Student: What surface does this nanobody cover on its target, a GIY-YIG nuclease family protein?

Tutor: A helix face and the neighboring strands and loops. Every structure and binding outcome here is computed, not measured.

Student: Here is the target: MTDKRLLKQQYLETKTRAGVYMIRNRVTGRVLVAGAGDAQGALNRHRFELRQGSHRNRLLRQDWLSHGETSFTFEVLDMVKPGADTAADITRELADLLVLWRQEIPCHGALDYEPDRSAP

And the starting nanobody, numbered sequentially: QVKLEESGGGSVQAGGSLRLSCAASGHISSIYIMGWFRQVPGKEREGVARITTHNGNTWYADSVRDRFTISQDNAKNTVYLQMNSLKLEDTAIYYCTLGSVVRSPGRHTYSVWGQGTQVTVSS

Computed backbone of the complex, before any changes:
């Protein structure tokens, strides 16, 4: 029998899944460091699209084909604080975390799977 | 200016434990990440463990994930790294680091690095 209080608590906990994630190719040293409203969900979607050959990032797809899935790691780096009050607060914290983590991870120039999103 | 005071390094036999501390002082404003990098001579520095102090989120490199624990005492702006089941390959200089963001003018990040402490694991 499902307790409505437990389901509500689980729902509220899932609303704080915003975070920063990383996909790293250990062979080429290239990385994708990005934010999402559901960091683990974004990782799952990237992995699924790469496995199906439908991923739209050409450089990432080329490395996937050349070096194989085992050359990659998929991990969540950080999360927005649980219980953030508004969507604007979540967005602001996520942006701050993203710039911090892009500073901490070598992810610029030739090392970046998403060069158009990198600062010049 | 932010300053980092590191302590706790030293020598230990394999299988042993050490606890590192890092206290931050000076003007520290909003969201910041503290933790450790380490460097083995001849290799690039690598991240070991990080904690986002305002939310307590932790991150660990795969090589240490089940052996090392990072924790914080927010009242003292201090983080701790408990290093258990130490291995020969954990021998390195460990650097405490703090990274933060300032939004005025524009969004800027900065990093502060400690002087480093030697951890030596022997058989």
């Amino acid at each position: 029998m499902t307790d409505k209080r437990l389901l509500k608590q689980q729902y509220l906990e899932t609303k704080t899944r915003a975070g920063v994630y990383m996909i790293r190719n250990r062979v080429t040293g290239r990385v994708l460091v990005a934010g999402a409203g559901d960091a683990q969900g974004a990782l799952n979607r990237h992995r699924f699209e790469l496995r199906q050959g439908s991923h739209r990032n050409r450089l990432l797809r080329q490395d996937w084909l050349s070096h194989g899935e085992t050359s990659f790691t998929f991990e969540v780096l950080d999360m927005v604080k649980p219980g953030a009050d508004t969507a604007a607060d979540i967005t602001r914290e996520l942006a701050d975390l993203l710039v911090l983590w892009r500073q901490e991870i070598p992810c610029h120039g030739a090392l970046d799977y998403e060069p158009d999103r990198s600062a010049p | 200016q932010v300053k980092l005071e590191e302590s706790g390094g030293g020598s230990v036999q394999a299988g042993g434990s050490l606890r590192l501390s890092c206290a931050a002082s000076g003007h520290i404003s909003s969201i910041y990440i503290m933790g450790w990098f380490r460097q083995v001579p001849g290799k690039e520095r690598e991240g070991v463990a990080r904690i986002t102090t305002h939310n307590g989120n932790t991150w660990y490199a795969d090589s240490v994930r089940d052996r090392f624990t990072i924790s914080q005492d927010n009242a003292k702006n201090t983080v701790y790294l408990q290093m258990n089941s130490l291995k020969l390959e954990d021998t390195a200089i460990y650097y405490c680091t703090l990274g933060s963001v300032v939004r005025s003018p524009g969004r800027h990040t900065y990093s502060v690095w400690g002087q480093g402490t030697q951890v030596t694991v022997s058989s």

First come N57I and T109I. The binder's Asn57, in CDR2, hydrogen-bonds to target Asp78. Its Thr109, in CDR3, touches target Val99 and Leu100 and hydrogen-bonds to Gln103. Does the modelled complex tighten or loosen?

Tutor: Neither, appreciably, so the starting design stays. The pose shifts, with Ile57 against target Val76 and Leu77, and Ile109 against Asp96, Val99 and Leu100. New packing may offset the lost hydrogen bonds.

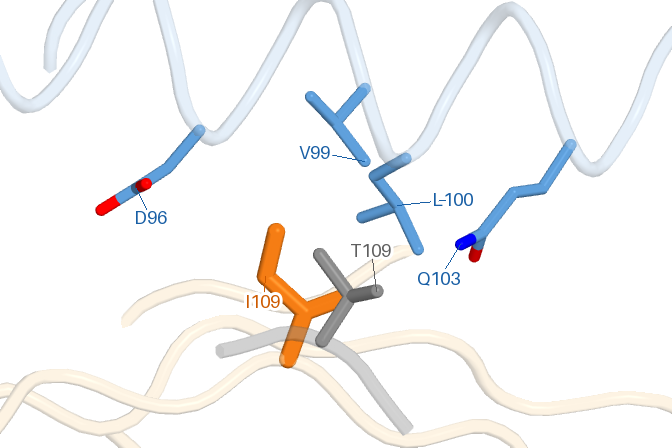
T109I near target Val99, Leu100 and Gln103 in the new pose, with the old side chain gray, the new orange and target residues blue. Dashes in these pictures mark polar contacts in a single prediction; the text goes by what most predictions agree on, which may be fewer bonds.

Student: CDR3's Gly99 grazes target Leu100 and Glu104. How well does G99V bind?

Tutor: Better, by prediction, making this the best design so far. Valine rests on target Leu100, Gln103 and Glu104, probably filling space that glycine leaves empty.

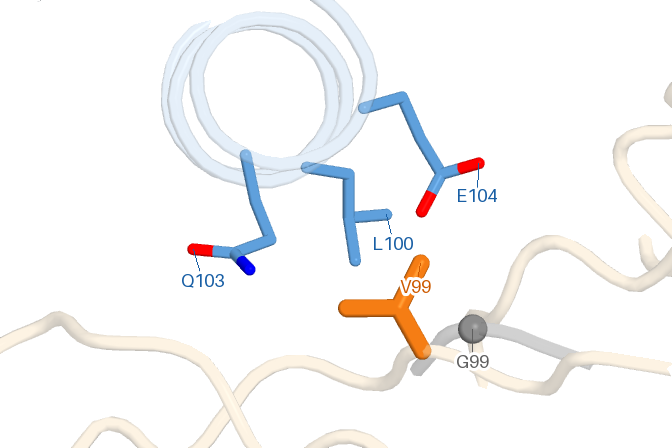
G99V with target Leu100, Gln103 and Glu104.

Student: Neighboring Ser100 hardly reaches target Leu100. Should S100R go into affinity maturation?

Tutor: No, it is predicted to undermine binding badly. Arginine hardly reaches it either, and binder His54 loses target Glu93. The contacts don't explain so large a drop.

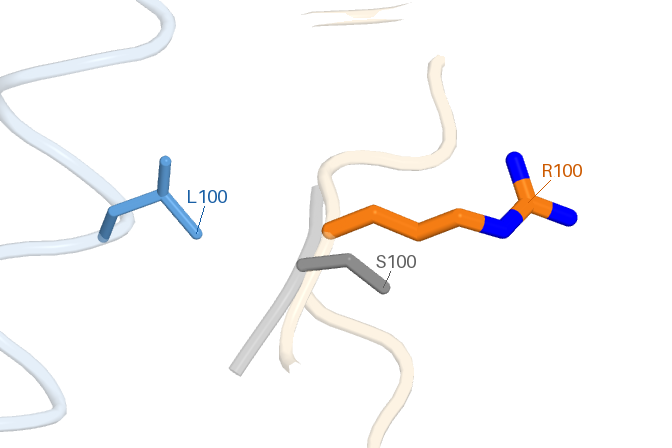
S100R beside target Leu100.

Student: In CDR2, Arg50 touches target Trp101 and salt-bridges Glu104, while Asn55 touches Lys81 and hydrogen-bonds to Asp78 and the Met79 backbone. Would R50F with N55L beat the best design so far?

Tutor: Most likely, by a wide predicted margin, so both carry forward. Phe50 lies against target Trp101 and Glu104, and Leu55 against Met79 and Lys81. Nonpolar packing may suit these spots better, though the credit can't be divided.

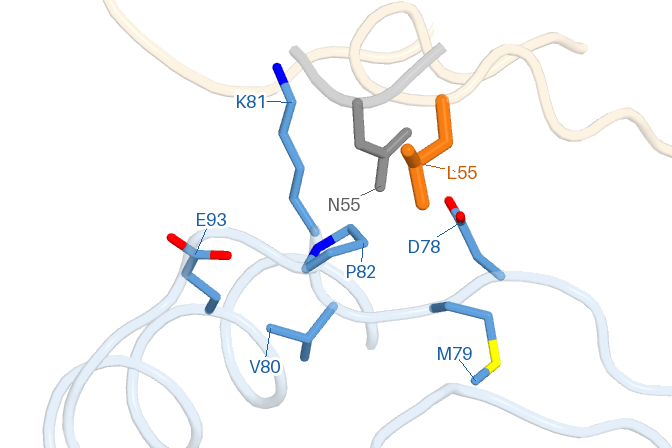
N55L with target Asp78, Met79 and Lys81.

Student: Are F50M, L55G and R107I likely to hurt? They change those same two residues and CDR3's Arg107, which touches target Ala95 and Val99 and salt-bridges Asp96.

Tutor: Yes, severely in the model, which finds no reliable pose. Losing a ring, a leucine side chain and a charge pair could each matter.

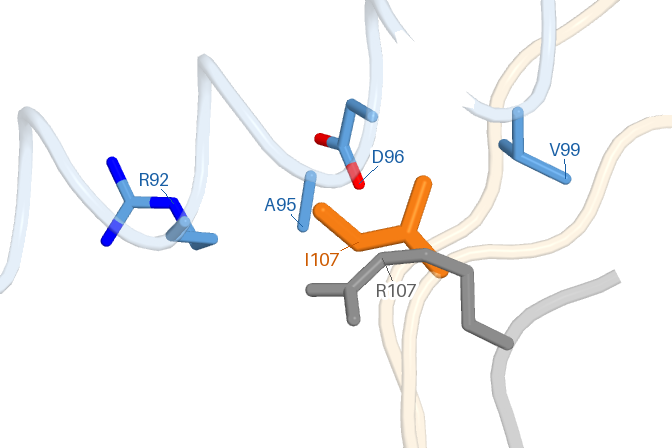
R107I overlaid on the earlier pose, near target Ala95, Asp96 and Val99.

Student: Does F50N alone, replacing the ring against target Trp101 and Glu104, tighten or loosen the modelled complex?

Tutor: It loosens it greatly. Asparagine still touches both, but binder Phe37 loses target Glu104 and binder Trp59 loses Met22. A small polar side chain probably supports this cluster poorly.

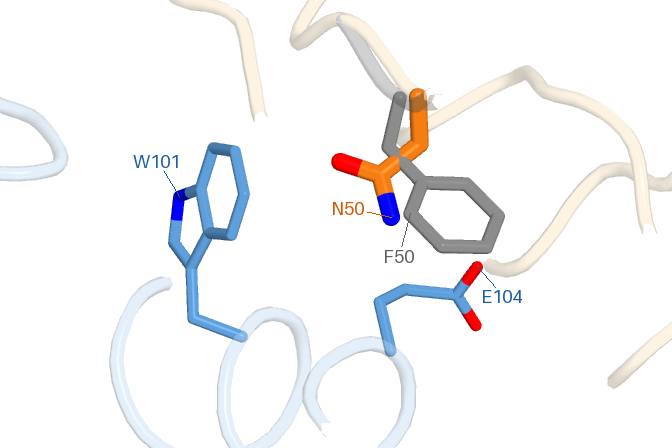
F50N with target Trp101 and Glu104.

Student: Asn57 now touches target Asp78 and hydrogen-bonds to the Leu77 backbone. How does N57S fare?

Tutor: Predicted binding is much weaker, with no dependable placement. Serine may be too short to reach that strand.

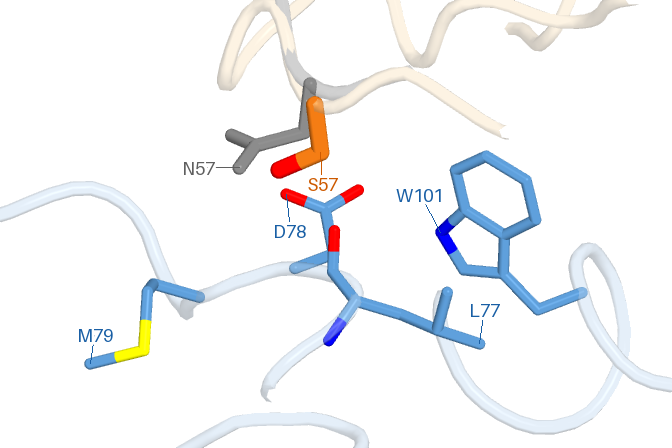
N57S overlaid on the earlier pose, near target Leu77 and Asp78.

Student: Phe50 touches target Trp101 and Glu104; CDR2's Thr52 touches Trp101 and hydrogen-bonds to Asp78; CDR3's Val101 touches Asp96, Val99 and Leu100. Should F50W, T52Q and V101P advance?

Tutor: No, computed binding falls sharply and the pose is uncertain. Larger side chains may crowd target Trp101, or proline may distort CDR3.

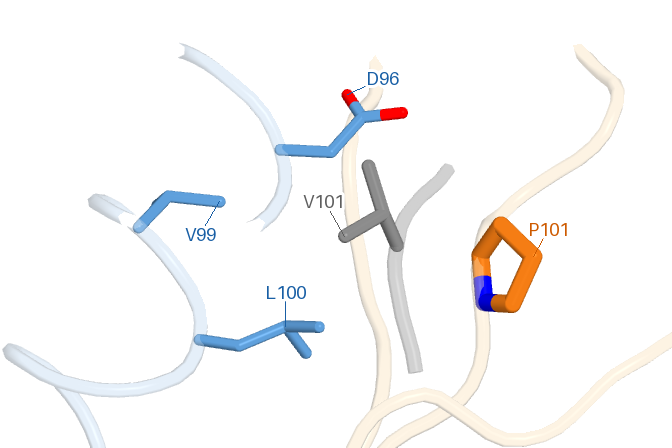
V101P overlaid on the earlier pose, near target Asp96, Val99 and Leu100.

Student: Would F50R with H54R beat the best design so far? Besides the ring on target Trp101, this replaces CDR2's His54, which touches Lys81 and Leu97 and hydrogen-bonds to the Met79 backbone.

Tutor: It is expected to fall far short, with no convincing pose. Earlier designs dock with Arg50, which casts suspicion on Arg54, perhaps repelled by target Lys81.

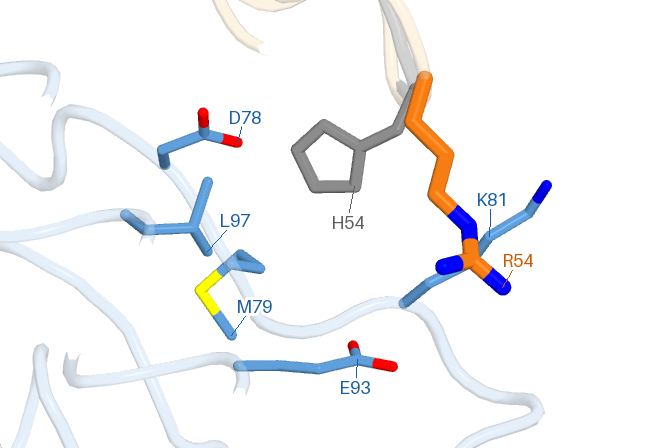
H54R overlaid on the earlier pose, near target Met79, Lys81 and Leu97.

Student: Would H54R hurt alongside T52L, which replaces the threonine touching target Asp78 and Trp101?

Tutor: Yes, heavily, by prediction, and no clear pose emerges. Leucine cannot hydrogen-bond to Asp78, though Arg54 could also be responsible.

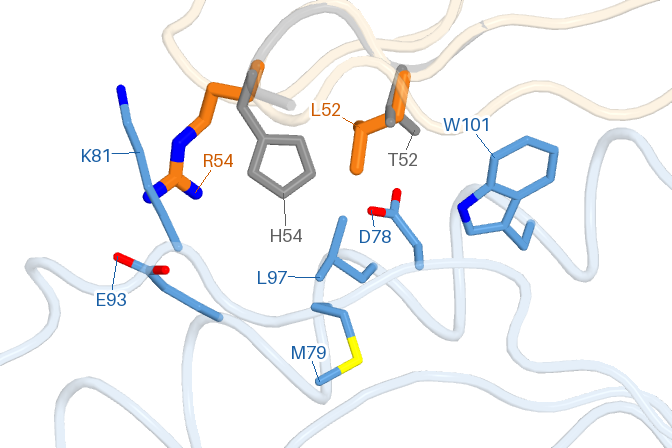
T52L and H54R overlaid on the earlier pose, near target Asp78, Lys81 and Trp101.

Student: CDR2's Trp59 spans target Met22, Leu77, Trp101, Ile105 and Pro106, and binder Val101 sits by Asp96, Val99 and Leu100. Do W59I and V101K tighten or loosen things?

Tutor: The modelled complex loosens drastically and has no settled arrangement. Isoleucine probably can't cover that broad hydrophobic patch, and lysine brings charge to a largely nonpolar spot.

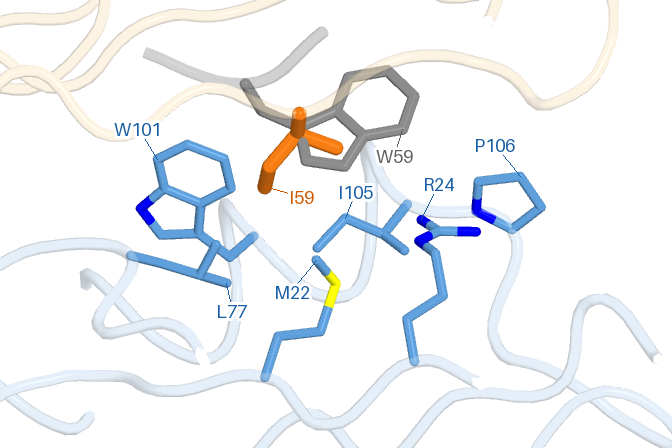
W59I with target Met22, Leu77, Trp101, Ile105 and Pro106.

Student: How about binding after F50W and S111D? Phe50 lies on target Trp101 and Glu104, while CDR3's Ser111 only brushes Gln103.

Tutor: It is predicted to be far poorer, with no trustworthy pose. Tryptophan may be too bulky, or aspartate unwelcome on this acidic helix.

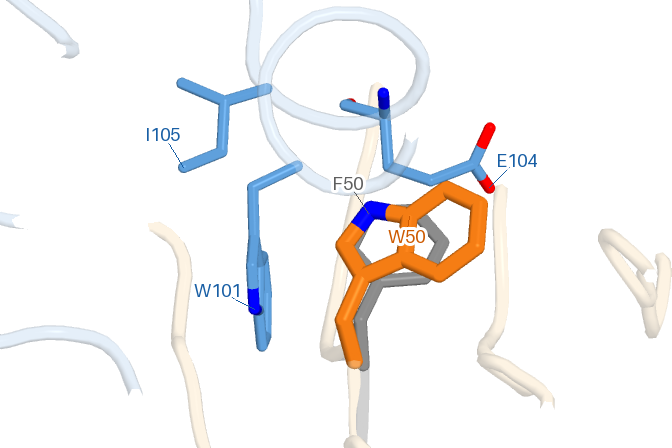
F50W overlaid on the earlier pose, near target Trp101, Glu104 and Ile105.

Student: Should T52V and S100K go forward? Thr52 hydrogen-bonds to target Asp78, and Ser100 skims Leu100.

Tutor: No, predicted binding drops steeply and docking is unreliable. Valine keeps threonine's shape but lacks its hydroxyl. Still, a long positive side chain at binder position 100 is already costly in S100R, so either could be responsible.

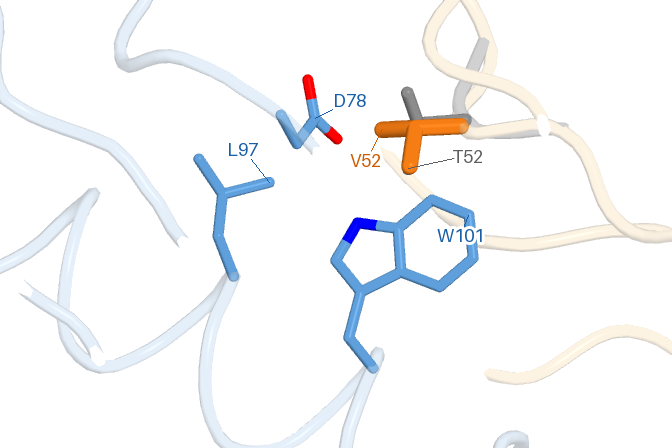
T52V overlaid on the earlier pose, near target Asp78, Leu97 and Trp101.

Student: In CDR1, Ile31 touches target Glu93 and Leu100, and Ile33 touches Leu100, Trp101 and Glu104. Would I31H and I33F, plus T52I beside Asp78, beat the best design so far?

Tutor: They are expected to trail it badly, with no credible pose. The rings may crowd the helix, and the hydroxyl facing Asp78 is gone again.

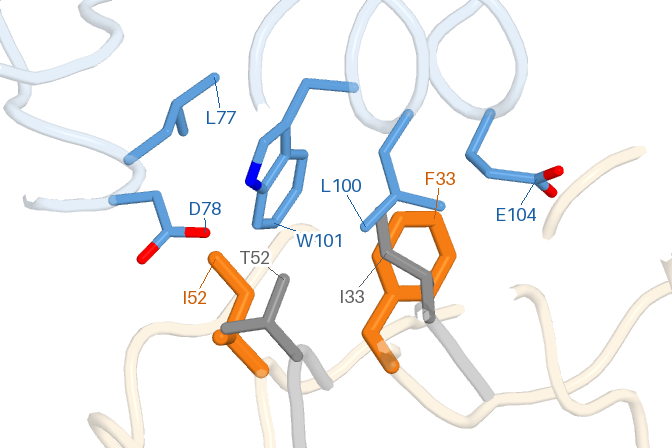
I33F and T52I with target Asp78, Leu100, Trp101 and Glu104.

Student: Are I31L, T53S and N57M likely to hurt? Ile31 touches target Glu93 and Leu100, CDR2's Thr53 has no consistent partner, and Asn57 meets Leu77 and Asp78.

Tutor: No, they are predicted to help, and all three join the best design so far. Leu31 meets target Leu97 and Leu100, Met57 lies along Leu77 and Asp78, and Ser53 still has no steady contact. Binder His54 gains a hydrogen bond to Asp78. Better hydrophobic fit is plausible, but no substitution is isolated.

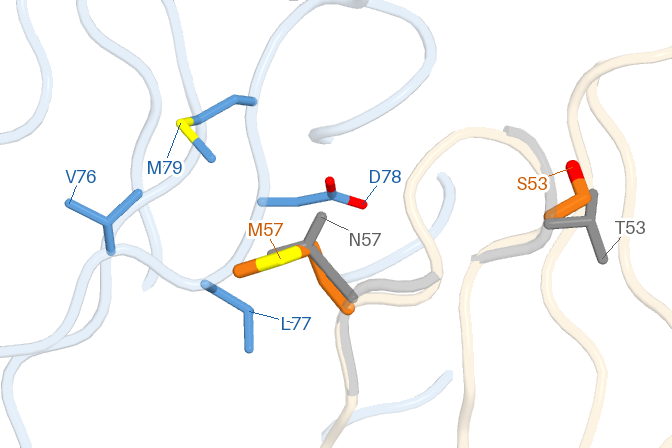
N57M and T53S with target Leu77, Asp78 and Met79.

Student: Phe50 touches target Trp101 and Glu104, Leu55 touches Met79, and Thr109 touches Val99 and Leu100 and hydrogen-bonds to Gln103. Do F50L, L55W and T109E tighten or loosen the model?

Tutor: They loosen it greatly, and the nanobody docks differently. Leu50 just grazes target Gln10, Trp55 moves to a patch including Leu94 and Ala95, and Glu109 pairs with Arg92. The combination apparently fits the original site poorly.

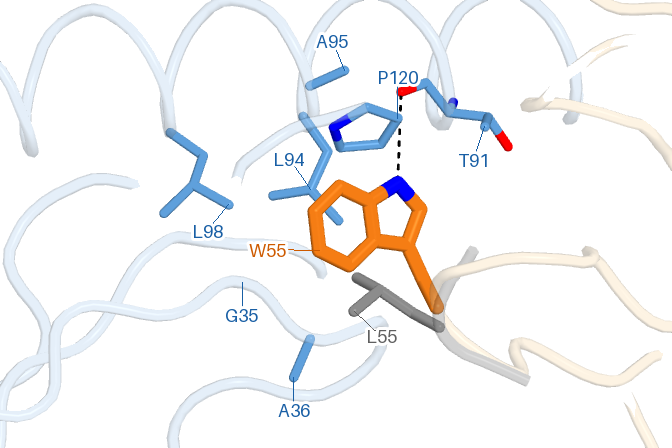
L55W in the new pose with the old binder overlaid, near target Thr91, Leu94 and Ala95.

Student: Met57 rests on target Leu77 and Asp78. How well does M57E bind?

Tutor: Much less well, the prediction says, with no firm pose. Glutamate probably repels Asp78 and makes a poor partner for Leu77.

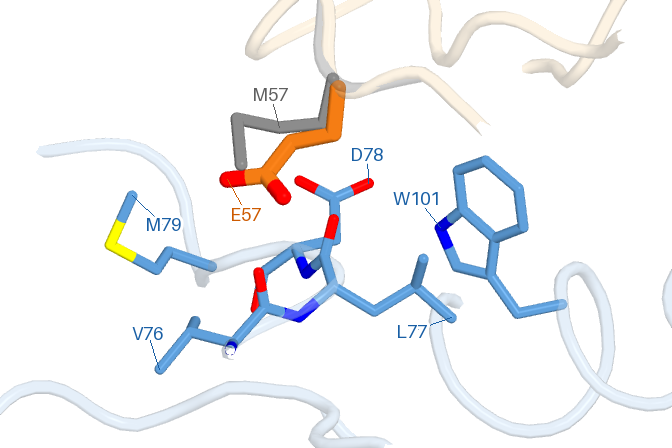
M57E overlaid on the earlier pose, near target Leu77 and Asp78.

Student: Should F50W, L55A and T109D go into maturation? The old residues touch target Trp101 and Glu104, Met79, and Val99, Leu100 and Gln103, respectively.

Tutor: No, modelled binding suffers greatly and the placement is unresolved. Tryptophan may crowd its site, alanine offers Met79 less surface, and aspartate puts charge against nonpolar residues.

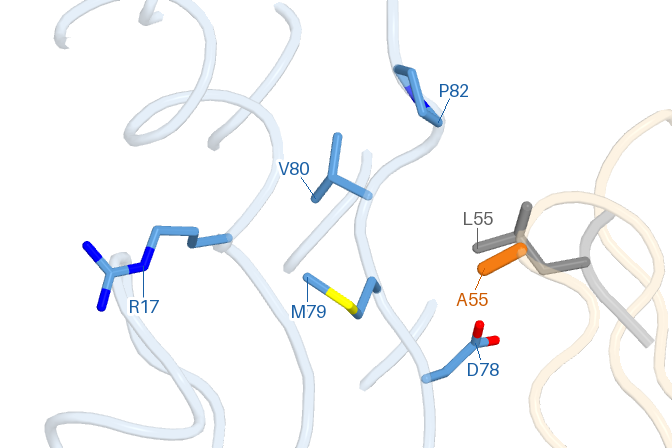
L55A with target Asp78, Met79 and Val80.

Student: Which design is best overall?

Tutor: The one carrying I31L, R50F, T53S, N55L, N57M and G99V. Its predicted binding far exceeds the start's, with a confidently modelled interface: QVKLEESGGGSVQAGGSLRLSCAASGHISSLYIMGWFRQVPGKEREGVAFITSHLGMTWYADSVRDRFTISQDNAKNTVYLQMNSLKLEDTAIYYCTLVSVVRSPGRHTYSVWGQGTQVTVSS

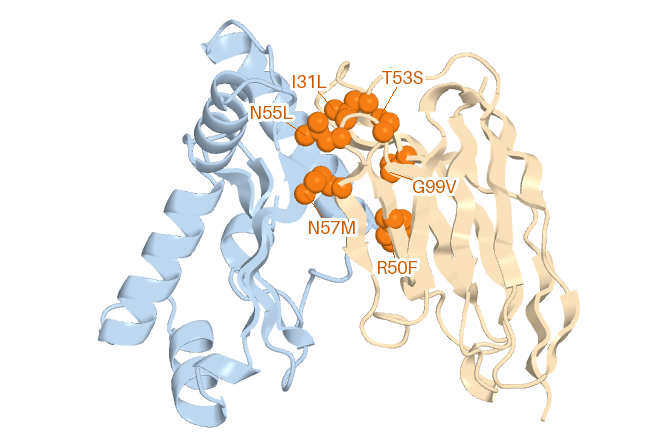
The final complex, target pale blue and binder pale orange, with side chains that differ from the start as orange spheres.

Student: So what does this target want?

Tutor: The predictions favor hydrophobic cover around target Leu100 and Trp101, using aliphatic side chains at binder positions 31, 33, 99 and 101 and aromatic Phe50 and Trp59. Binder Leu55 and Met57 extend that cover to target Met79 and Leu77.

They also favor keeping polar partners: binder Thr52 and His54 for target Asp78, Thr109 for Gln103, Arg103 and Arg107 for Asp96, and framework Asp62 for Arg24. Many of these are never varied alone, so their individual importance is uncertain.

The clearest things to avoid in the binder are asparagine at 50, serine or glutamate at 57, and arginine at 100. Tryptophan at 50, arginine at 54, acids at 109 and replacements for Thr52 also look unfavorable, though only in combinations.